The target is the chaperone NapD: MNICGCLAHVAPDHTSAAARVMKGTPGVEIHAETEDGRFVVVVEDTPTRLASETIMDLHQIPGVISLTLTYHHFEDLADAHPQPDAPSPTTSRRPTQ

The starting antibody Fv, numbered sequentially along each chain: VH: EVQLQQSGPELVKPGASVKMSCKASGYAFAFYSTHWVKQKPGQGLEWIGYIAELLGWTKYNEKFKGKATLTSDKSSSTAYMELSSLTSEDSAVYYCARGFAASYWGQGTLVTVSA VL: DIVMTQSPATLSVTPGDRVSLSCRASQSIDGDVHWYRQKSHESPRLLIKYASDLMSGIPSRFSGSGSGSDFTLSINSVEPEDVGVYYCQNSDDSSFTFGSGTKLEIK

Here is the predicted structure of the unmutated complex.
Amino acid sequence: MNICGCLAHVAPDHTSAAARVMKGTPGVEIHAETEDGRFVVVVEDTPTRLASETIMDLHQIPGVISLTLTYHHFEDLADAHPQPDAPSPTTSRRPTQ
Amino acid sequence: EVQLQQSGPELVKPGASVKMSCKASGYAFAFYSTHWVKQKPGQGLEWIGYIAELLGWTKYNEKFKGKATLTSDKSSSTAYMELSSLTSEDSAVYYCARGFAASYWGQGTLVTVSA
Amino acid sequence: DIVMTQSPATLSVTPGDRVSLSCRASQSIDGDVHWYRQKSHESPRLLIKYASDLMSGIPSRFSGSGSGSDFTLSINSVEPEDVGVYYCQNSDDSSFTFGSGTKLEIK
């Protein structure tokens, strides 16, 4: 089971709408939001969708400027320590309006 | 299994400070946030604030700014709350929870402020 | 801050009754309302998330509804184990305020 910590940056005029989409997305939890439109989100695998696929969906949300994988944790239950990830699989994207 | 184990009860004098802990297990603590909630005896729930463990970001209910200080230690998977300048109004049970709309709560820490 | 107003303050019922608990927000909020039950000497337990999403392990006699500023928790056949205080919580606009609670008790 994959658990990913992501930092999303959303255009100021899209933060409420983007937050609504993130809240409604299976496997996604918001754990912080700043006034300048940054979000800390946790993305987990679901029975029907991998965390990586969900992260790709989050990139498509209107107003999302960038989505950076900050942590990647595979919980095999034999090793619960978070590990630094390989280079982020995501790059910043131009927001769609 | 997800668990939040809180430190034991505290009996303290007015004007002192107290620091309580919330030890997490069974999840990747560093990615989540810990919310803190106050409940005075026989009364309702009152949100104090959260700390988002990843970057140490905090947000406080205005009522508790200057009263509560939230910190955490990712290496020990433990969130902390310190209450300062205690008065009898601070006598309560204090809960930690994983995020908002939380399925996982600590058992509560009773703080009693008595002269 | 968004104020969450719960009514009634106390509800005394007989097992088998259908009950509804009201929670009203001081302004229109999306479905960012969550319902908890707290039994005596226990931590709160989440029953319903986002107005209507029943949590795993919660009996199907519980349901939630509402939108805008008016939200309802319903229990279609109350059981003795349902005794406790019920709280609603807002999470809109990163404000996490609780309602004052509705005490459910058996006659």

All structures and binding effects described here are computed, not measured.

## Design 1

Heavy-chain Ala52→Val/Trp57→Tyr edits CDR-H2, where Ala52 grazes NapD His31 and Ala32, and Trp57 covers NapD Leu7, Ala32, Thr34, Arg38 and Val40. The pair is predicted to be advantageous and becomes the reference.

In a shifted pose, Val52 packs against NapD Ala32 and Val40, and Tyr57 against Glu33 and Thr34. Heavy-chain Ala28, Phe31 and Leu55 gain packing, while Tyr32 loses its hydrogen bond to NapD Glu44. Valine may fill nonpolar space that tryptophan vacates, but neither edit can be credited alone.

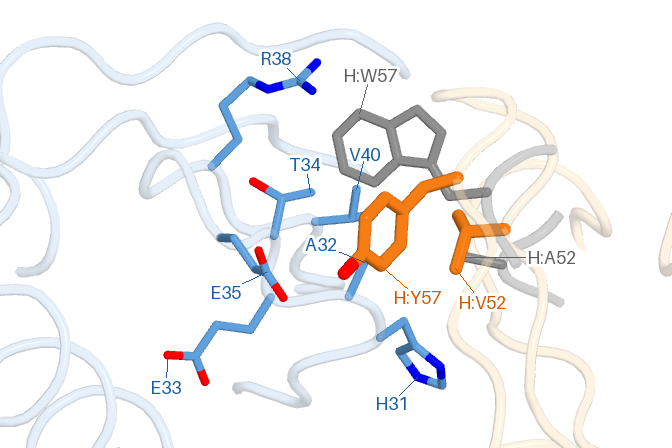
Heavy-chain Ala52→Val/Trp57→Tyr near NapD Ala32, Thr34 and Val40, with old side chains gray, new ones orange and target residues blue. Throughout, dashed lines are the polar contacts of just the one model drawn; the text counts only contacts that most of the models share.

## Design 2

Heavy-chain Tyr50→Phe/Leu55→Ser alters a tyrosine that contacts NapD Ala32 and hydrogen-bonds to the Glu33 backbone, and a leucine resting on NapD Leu7 and Val40. Predicted affinity decreases sharply, and no reliable pose emerges. Losing the hydroxyl, the nonpolar packing or both could be responsible.

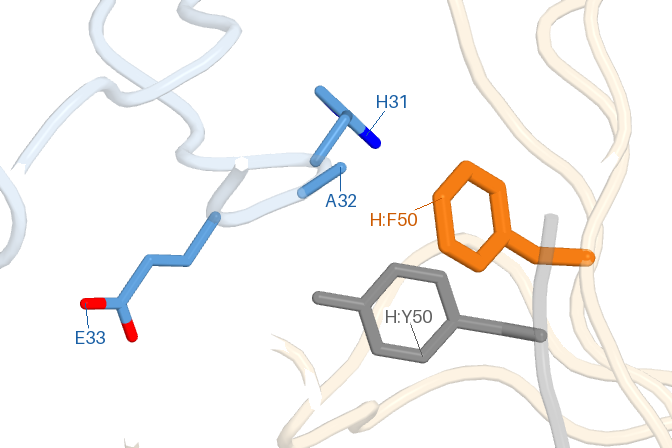
Heavy-chain Tyr50→Phe near NapD His31, Ala32 and Glu33.

## Design 3

Heavy-chain Ser33→Tyr/Val52→Leu enlarges the CDR-H1 serine that hydrogen-bonds to NapD His31 and the valine against NapD Ala32 and Val40. This is a much poorer predicted binder, which cannot be placed with confidence. Either larger side chain may crowd the target's strands.

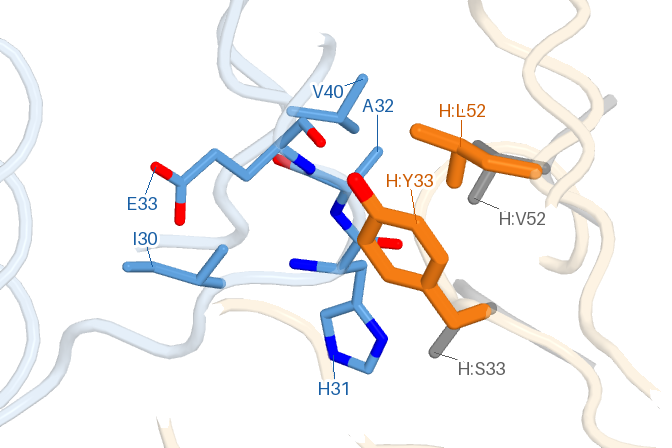
Heavy-chain Ser33→Tyr/Val52→Leu laid onto the earlier pose, near NapD His31, Ala32 and Val40.

## Design 4

Heavy-chain Ala28→Ile replaces a CDR-H1 methyl group that touches NapD Tyr71. The design scores far below the reference.

Ile28 reaches both Tyr71 and His73 of NapD, but the pose moves. Heavy-chain Phe31 trades NapD Thr70 for Val42, and Ser33 loses its hydrogen bonds to NapD His31. The extra packing apparently does not repay the disruption along the loop.

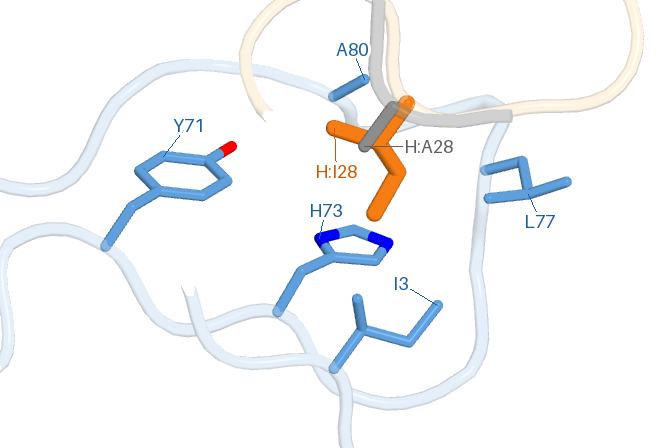
Heavy-chain Ala28→Ile near NapD Tyr71 and His73, with the old binder laid onto the new pose.

## Design 5

Heavy-chain Tyr32→Phe/Ser33→Tyr changes neighbors that both contact NapD His31, with Tyr32 also touching NapD Val42. The combination is predicted to be severely damaging and leaves the binding mode uncertain. Tyr33, shared with design 3, is a plausible cause, though it is never tested alone.

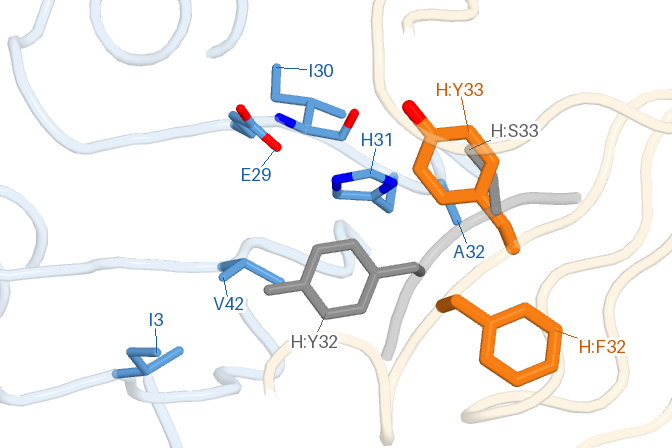
Heavy-chain Tyr32→Phe/Ser33→Tyr laid onto the earlier pose, near NapD His31 and Val42.

## Design 6

Heavy-chain Tyr32→Glu/light-chain Ser94→Asp replaces the ring against NapD His31 and Val42 and a CDR-L3 serine that brushes NapD Glu33. The design scores far below the reference and has no dependable pose. Lost aromatic packing may contribute, as may repulsion from NapD Glu29 and Glu33.

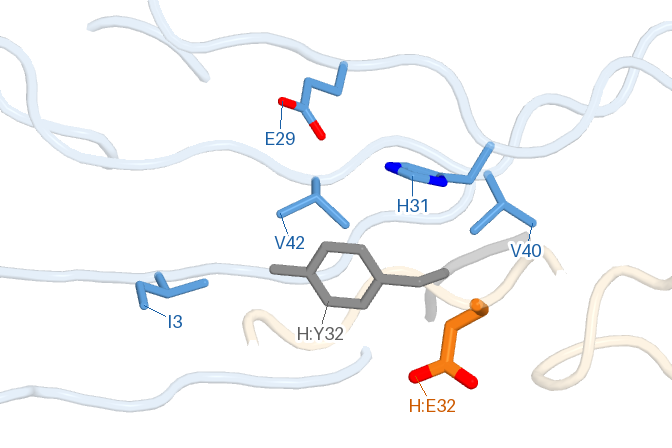
Heavy-chain Tyr32→Glu laid onto the earlier pose, near NapD Glu29, His31 and Val42.

## Design 7

Heavy-chain Ala28→Thr puts a polar, branched residue at the contact with NapD Tyr71. Predicted affinity decreases greatly.

Thr28 makes no lasting contact. As the pose shifts, heavy-chain Tyr32 leaves NapD Val42 and Ser33 loses its backbone hydrogen bond to His31, although Lys59 reaches NapD Glu35. As with isoleucine, branching here may unseat CDR-H1.

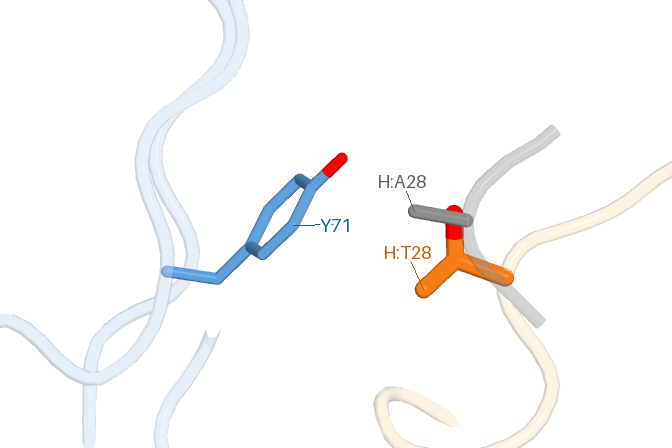
Heavy-chain Ala28→Thr near NapD Tyr71.

## Design 8

Heavy-chain Leu55→Phe places an aromatic ring where leucine meets NapD Leu7 and Val40. The edit is predicted to be very harmful, with no credible placement on the target. Both residues are hydrophobic, so size or shape probably matters here.

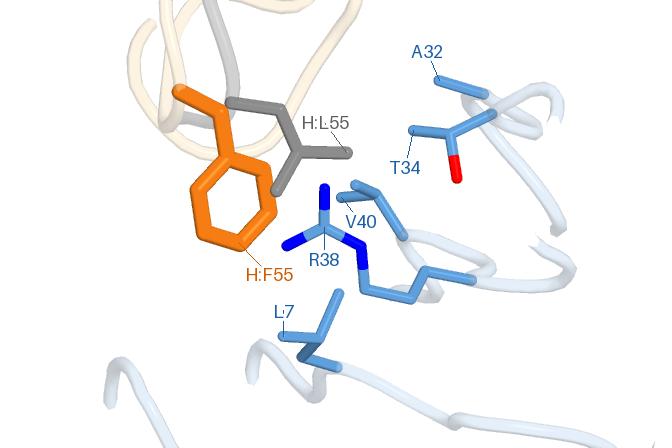
Heavy-chain Leu55→Phe near NapD Leu7, Arg38 and Val40.

## Design 9

Light-chain Asp32→Tyr replaces the CDR-L1 carboxylate that forms a salt bridge with Lys23 on a NapD helix. The result is a far poorer predicted binder with an unresolved pose. A bulky, neutral ring presumably cannot stand in for the charge pair.

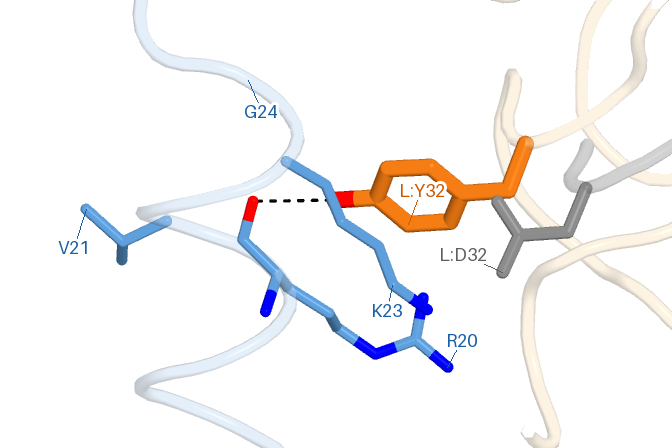
Light-chain Asp32→Tyr near NapD Arg20 and Lys23.

## Design 10

Heavy-chain Leu55→Pro/light-chain Asp32→Pro alters both the packing on NapD Leu7 and Val40 and the salt bridge to NapD Lys23. Together the edits are predicted to be highly damaging.

Pro55 retains only Val40, from which heavy-chain Val52 and Leu54 withdraw, and Pro32 merely grazes Lys23. Weaker packing and the missing charge probably both contribute.

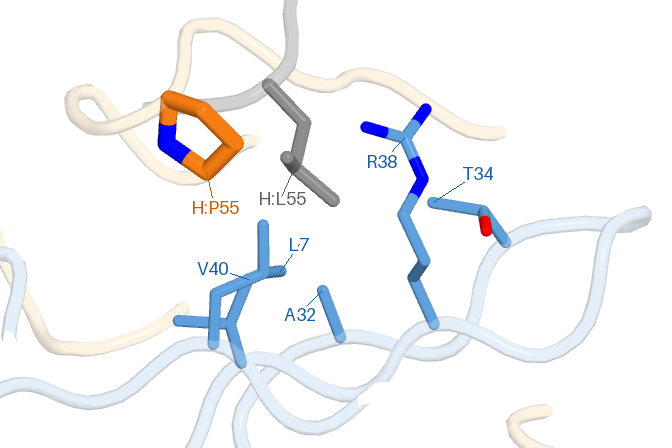
Heavy-chain Leu55→Pro near NapD Leu7 and Val40.

## Design 11

Heavy-chain Tyr57→His shrinks the ring lying against NapD Glu33 and Thr34. Predicted affinity increases, and this design becomes the reference.

The pose adjusts, and His57 keeps only the Thr34 contact. A compact polar ring may suit this polar edge, although the contacts do not explain the gain.

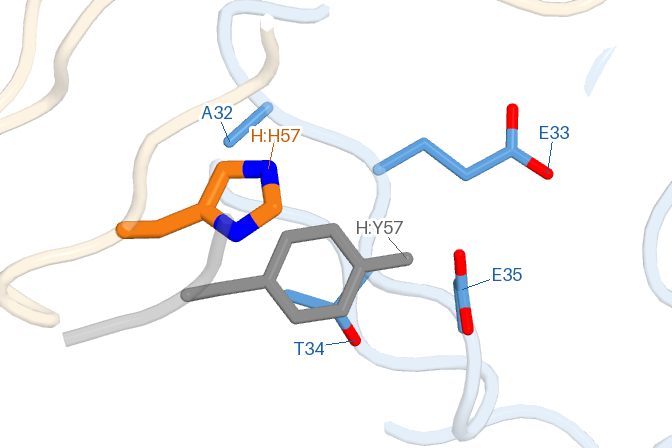
Heavy-chain Tyr57→His near NapD Glu33 and Thr34.

## Design 12

Heavy-chain Tyr50→Ala removes the ring on NapD Ala32 and its hydrogen bond to the Glu33 backbone. This is a poorer predicted binder.

Ala50 has no stable contact. In the altered pose, heavy-chain Phe31 and Val52 gain packing, but Phe100 in CDR-H3 leaves NapD Ile30 and His31. The tyrosine likely helps hold neighboring loops against this strand.

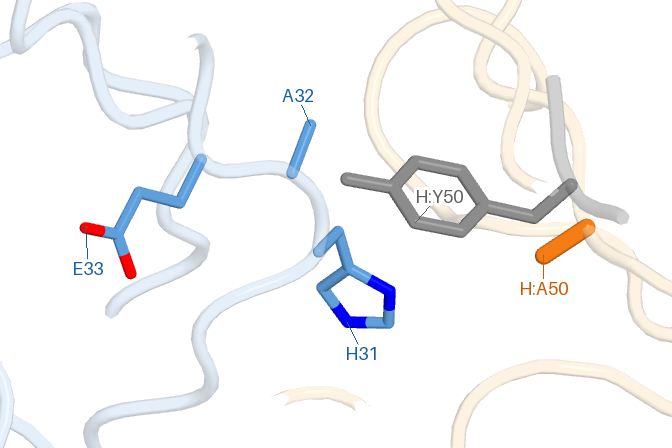
Heavy-chain Tyr50→Ala near NapD His31, Ala32 and Glu33.

## Design 13

Heavy-chain Arg98→Ser changes a residue at the base of CDR-H3 that has no persistent contact with NapD. The edit is predicted to be strongly harmful, and no trustworthy pose is found. Direct contacts offer no explanation, but arginine here often supports the shape of CDR-H3.

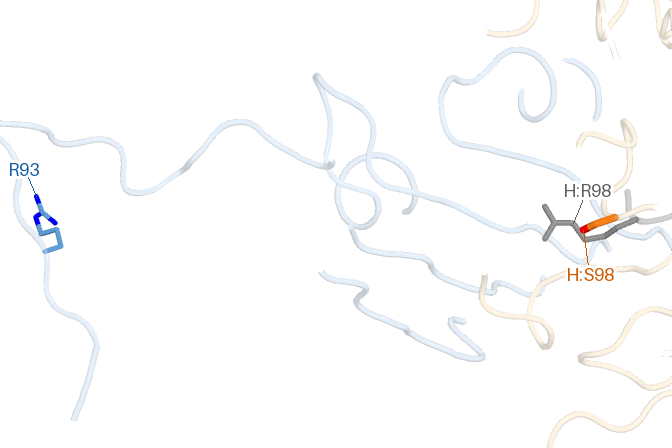
Heavy-chain Arg98→Ser with NapD Arg93.

## Design 14

Heavy-chain Tyr32→Trp/Phe100→Leu changes the rings that contact NapD His31 and Val42, and NapD Ile30, His31 and Ala32, respectively. The design scores below the reference.

Trp32 hydrogen-bonds to His31 but loses Val42, while Leu100 exchanges His31 for Glu33. The shifted pose adds hydrogen bonds elsewhere, yet heavy-chain Ala28 leaves NapD Tyr71 and Ser33 loses its backbone bond to His31. The original rings may together seat the loops better.

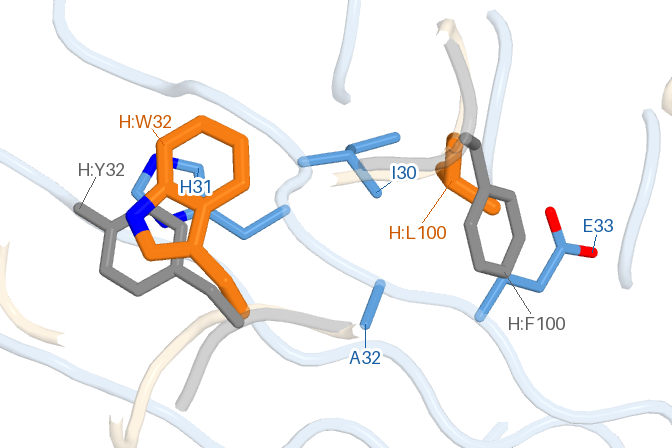
Heavy-chain Tyr32→Trp/Phe100→Leu near NapD Ile30 to Glu33, with the old binder laid onto the new pose.

## Design 15

Light-chain Ser91→Asp adds a charge at a CDR-L3 position with no regular target contact. The edit is predicted to be helpful and is carried into the reference.

With a shift in pose, Asp91 forms a salt bridge and a backbone hydrogen bond with NapD Lys23, and light-chain Tyr50 packs against the same lysine. Fuller pairing of this positive charge likely explains the gain.

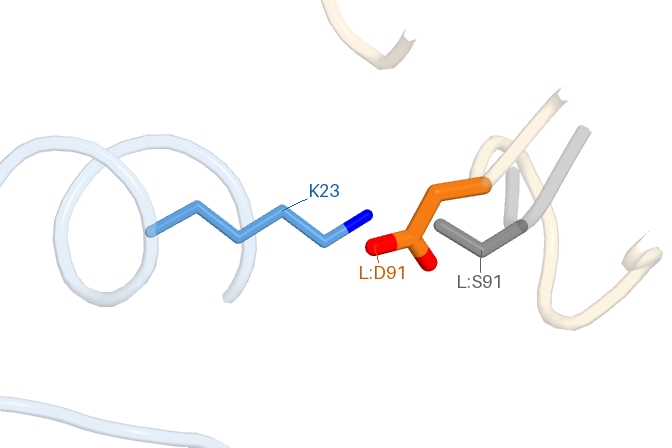
Light-chain Ser91→Asp near NapD Lys23.

## Design 16

Heavy-chain Tyr50→Ser/light-chain Asp30→Gln replaces the tyrosine on NapD Ala32 and Glu33 and the aspartate paired with NapD Arg20. Predicted affinity decreases steeply.

The pose moves, Ser50 is out of steady contact, and heavy-chain Phe100 loses NapD Ala32. Gln30 hydrogen-bonds to Arg20 but cannot form a salt bridge. Design 12 implicates the missing tyrosine, and the lost charge may add to the cost.

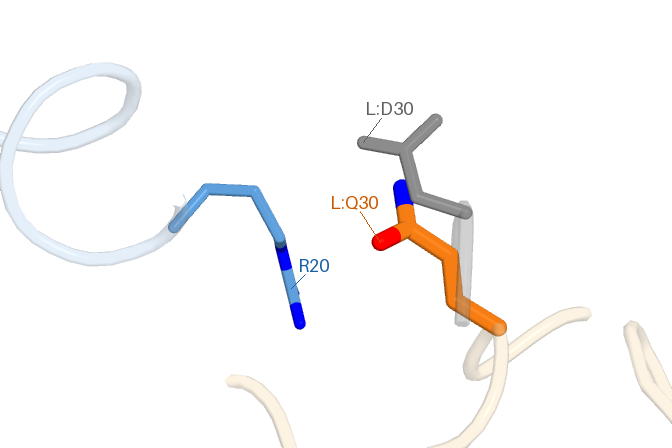
Light-chain Asp30→Gln near NapD Arg20.

## Design 17

Heavy-chain Ala28→Ile is tested again at the contact with NapD Tyr71, now with heavy-chain His57 and light-chain Asp91 present. It scores far below the reference, this time without a convincing pose. The intervening edits do not appear to make room for a branched residue.

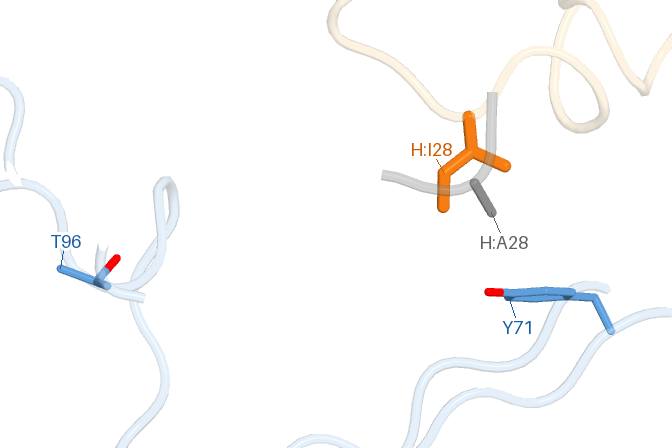
Heavy-chain Ala28→Ile near NapD Tyr71.

## What the predictions favor

Design 15 is the best overall, carrying heavy-chain Ala52→Val/Trp57→Tyr, the subsequent Tyr57→His, and light-chain Ser91→Asp. It is a far better predicted binder than the starting Fv, with a confidently modelled interface.

Its sequence is: VH: EVQLQQSGPELVKPGASVKMSCKASGYAFAFYSTHWVKQKPGQGLEWIGYIVELLGHTKYNEKFKGKATLTSDKSSSTAYMELSSLTSEDSAVYYCARGFAASYWGQGTLVTVSA VL: DIVMTQSPATLSVTPGDRVSLSCRASQSIDGDVHWYRQKSHESPRLLIKYASDLMSGIPSRFSGSGSGSDFTLSINSVEPEDVGVYYCQNDDDSSFTFGSGTKLEIK

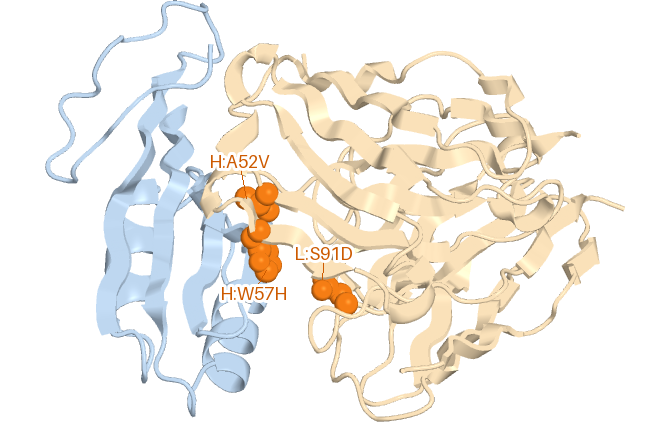
The final complex, with NapD pale blue, the Fv pale orange and side chains that differ from the start as orange spheres.

On NapD's strands, the predictions favor closely fitted heavy-chain packing. Val52, Leu54 and Leu55 supply aliphatic contacts to NapD Val40, while Phe31, Tyr32, Tyr50 and Phe100 supply aromatic ones. Small residues suit position 28, beside NapD Tyr71, and apparently position 33, where serine hydrogen-bonds to NapD His31. Histidine is preferred at 57, and in the final model it joins Tyr50 in hydrogen-bonding to the NapD Glu33 backbone.

On the helix, the predictions favor light-chain acids: Asp30 for NapD Arg20, and Asp32 and Asp91 for NapD Lys23. They disfavor neutralizing light-chain Asp32, branching at heavy-chain 28, an aromatic ring at heavy-chain 55, truncating heavy-chain Tyr50, and replacing heavy-chain Arg98 with serine, even though that arginine makes no steady contact with the target.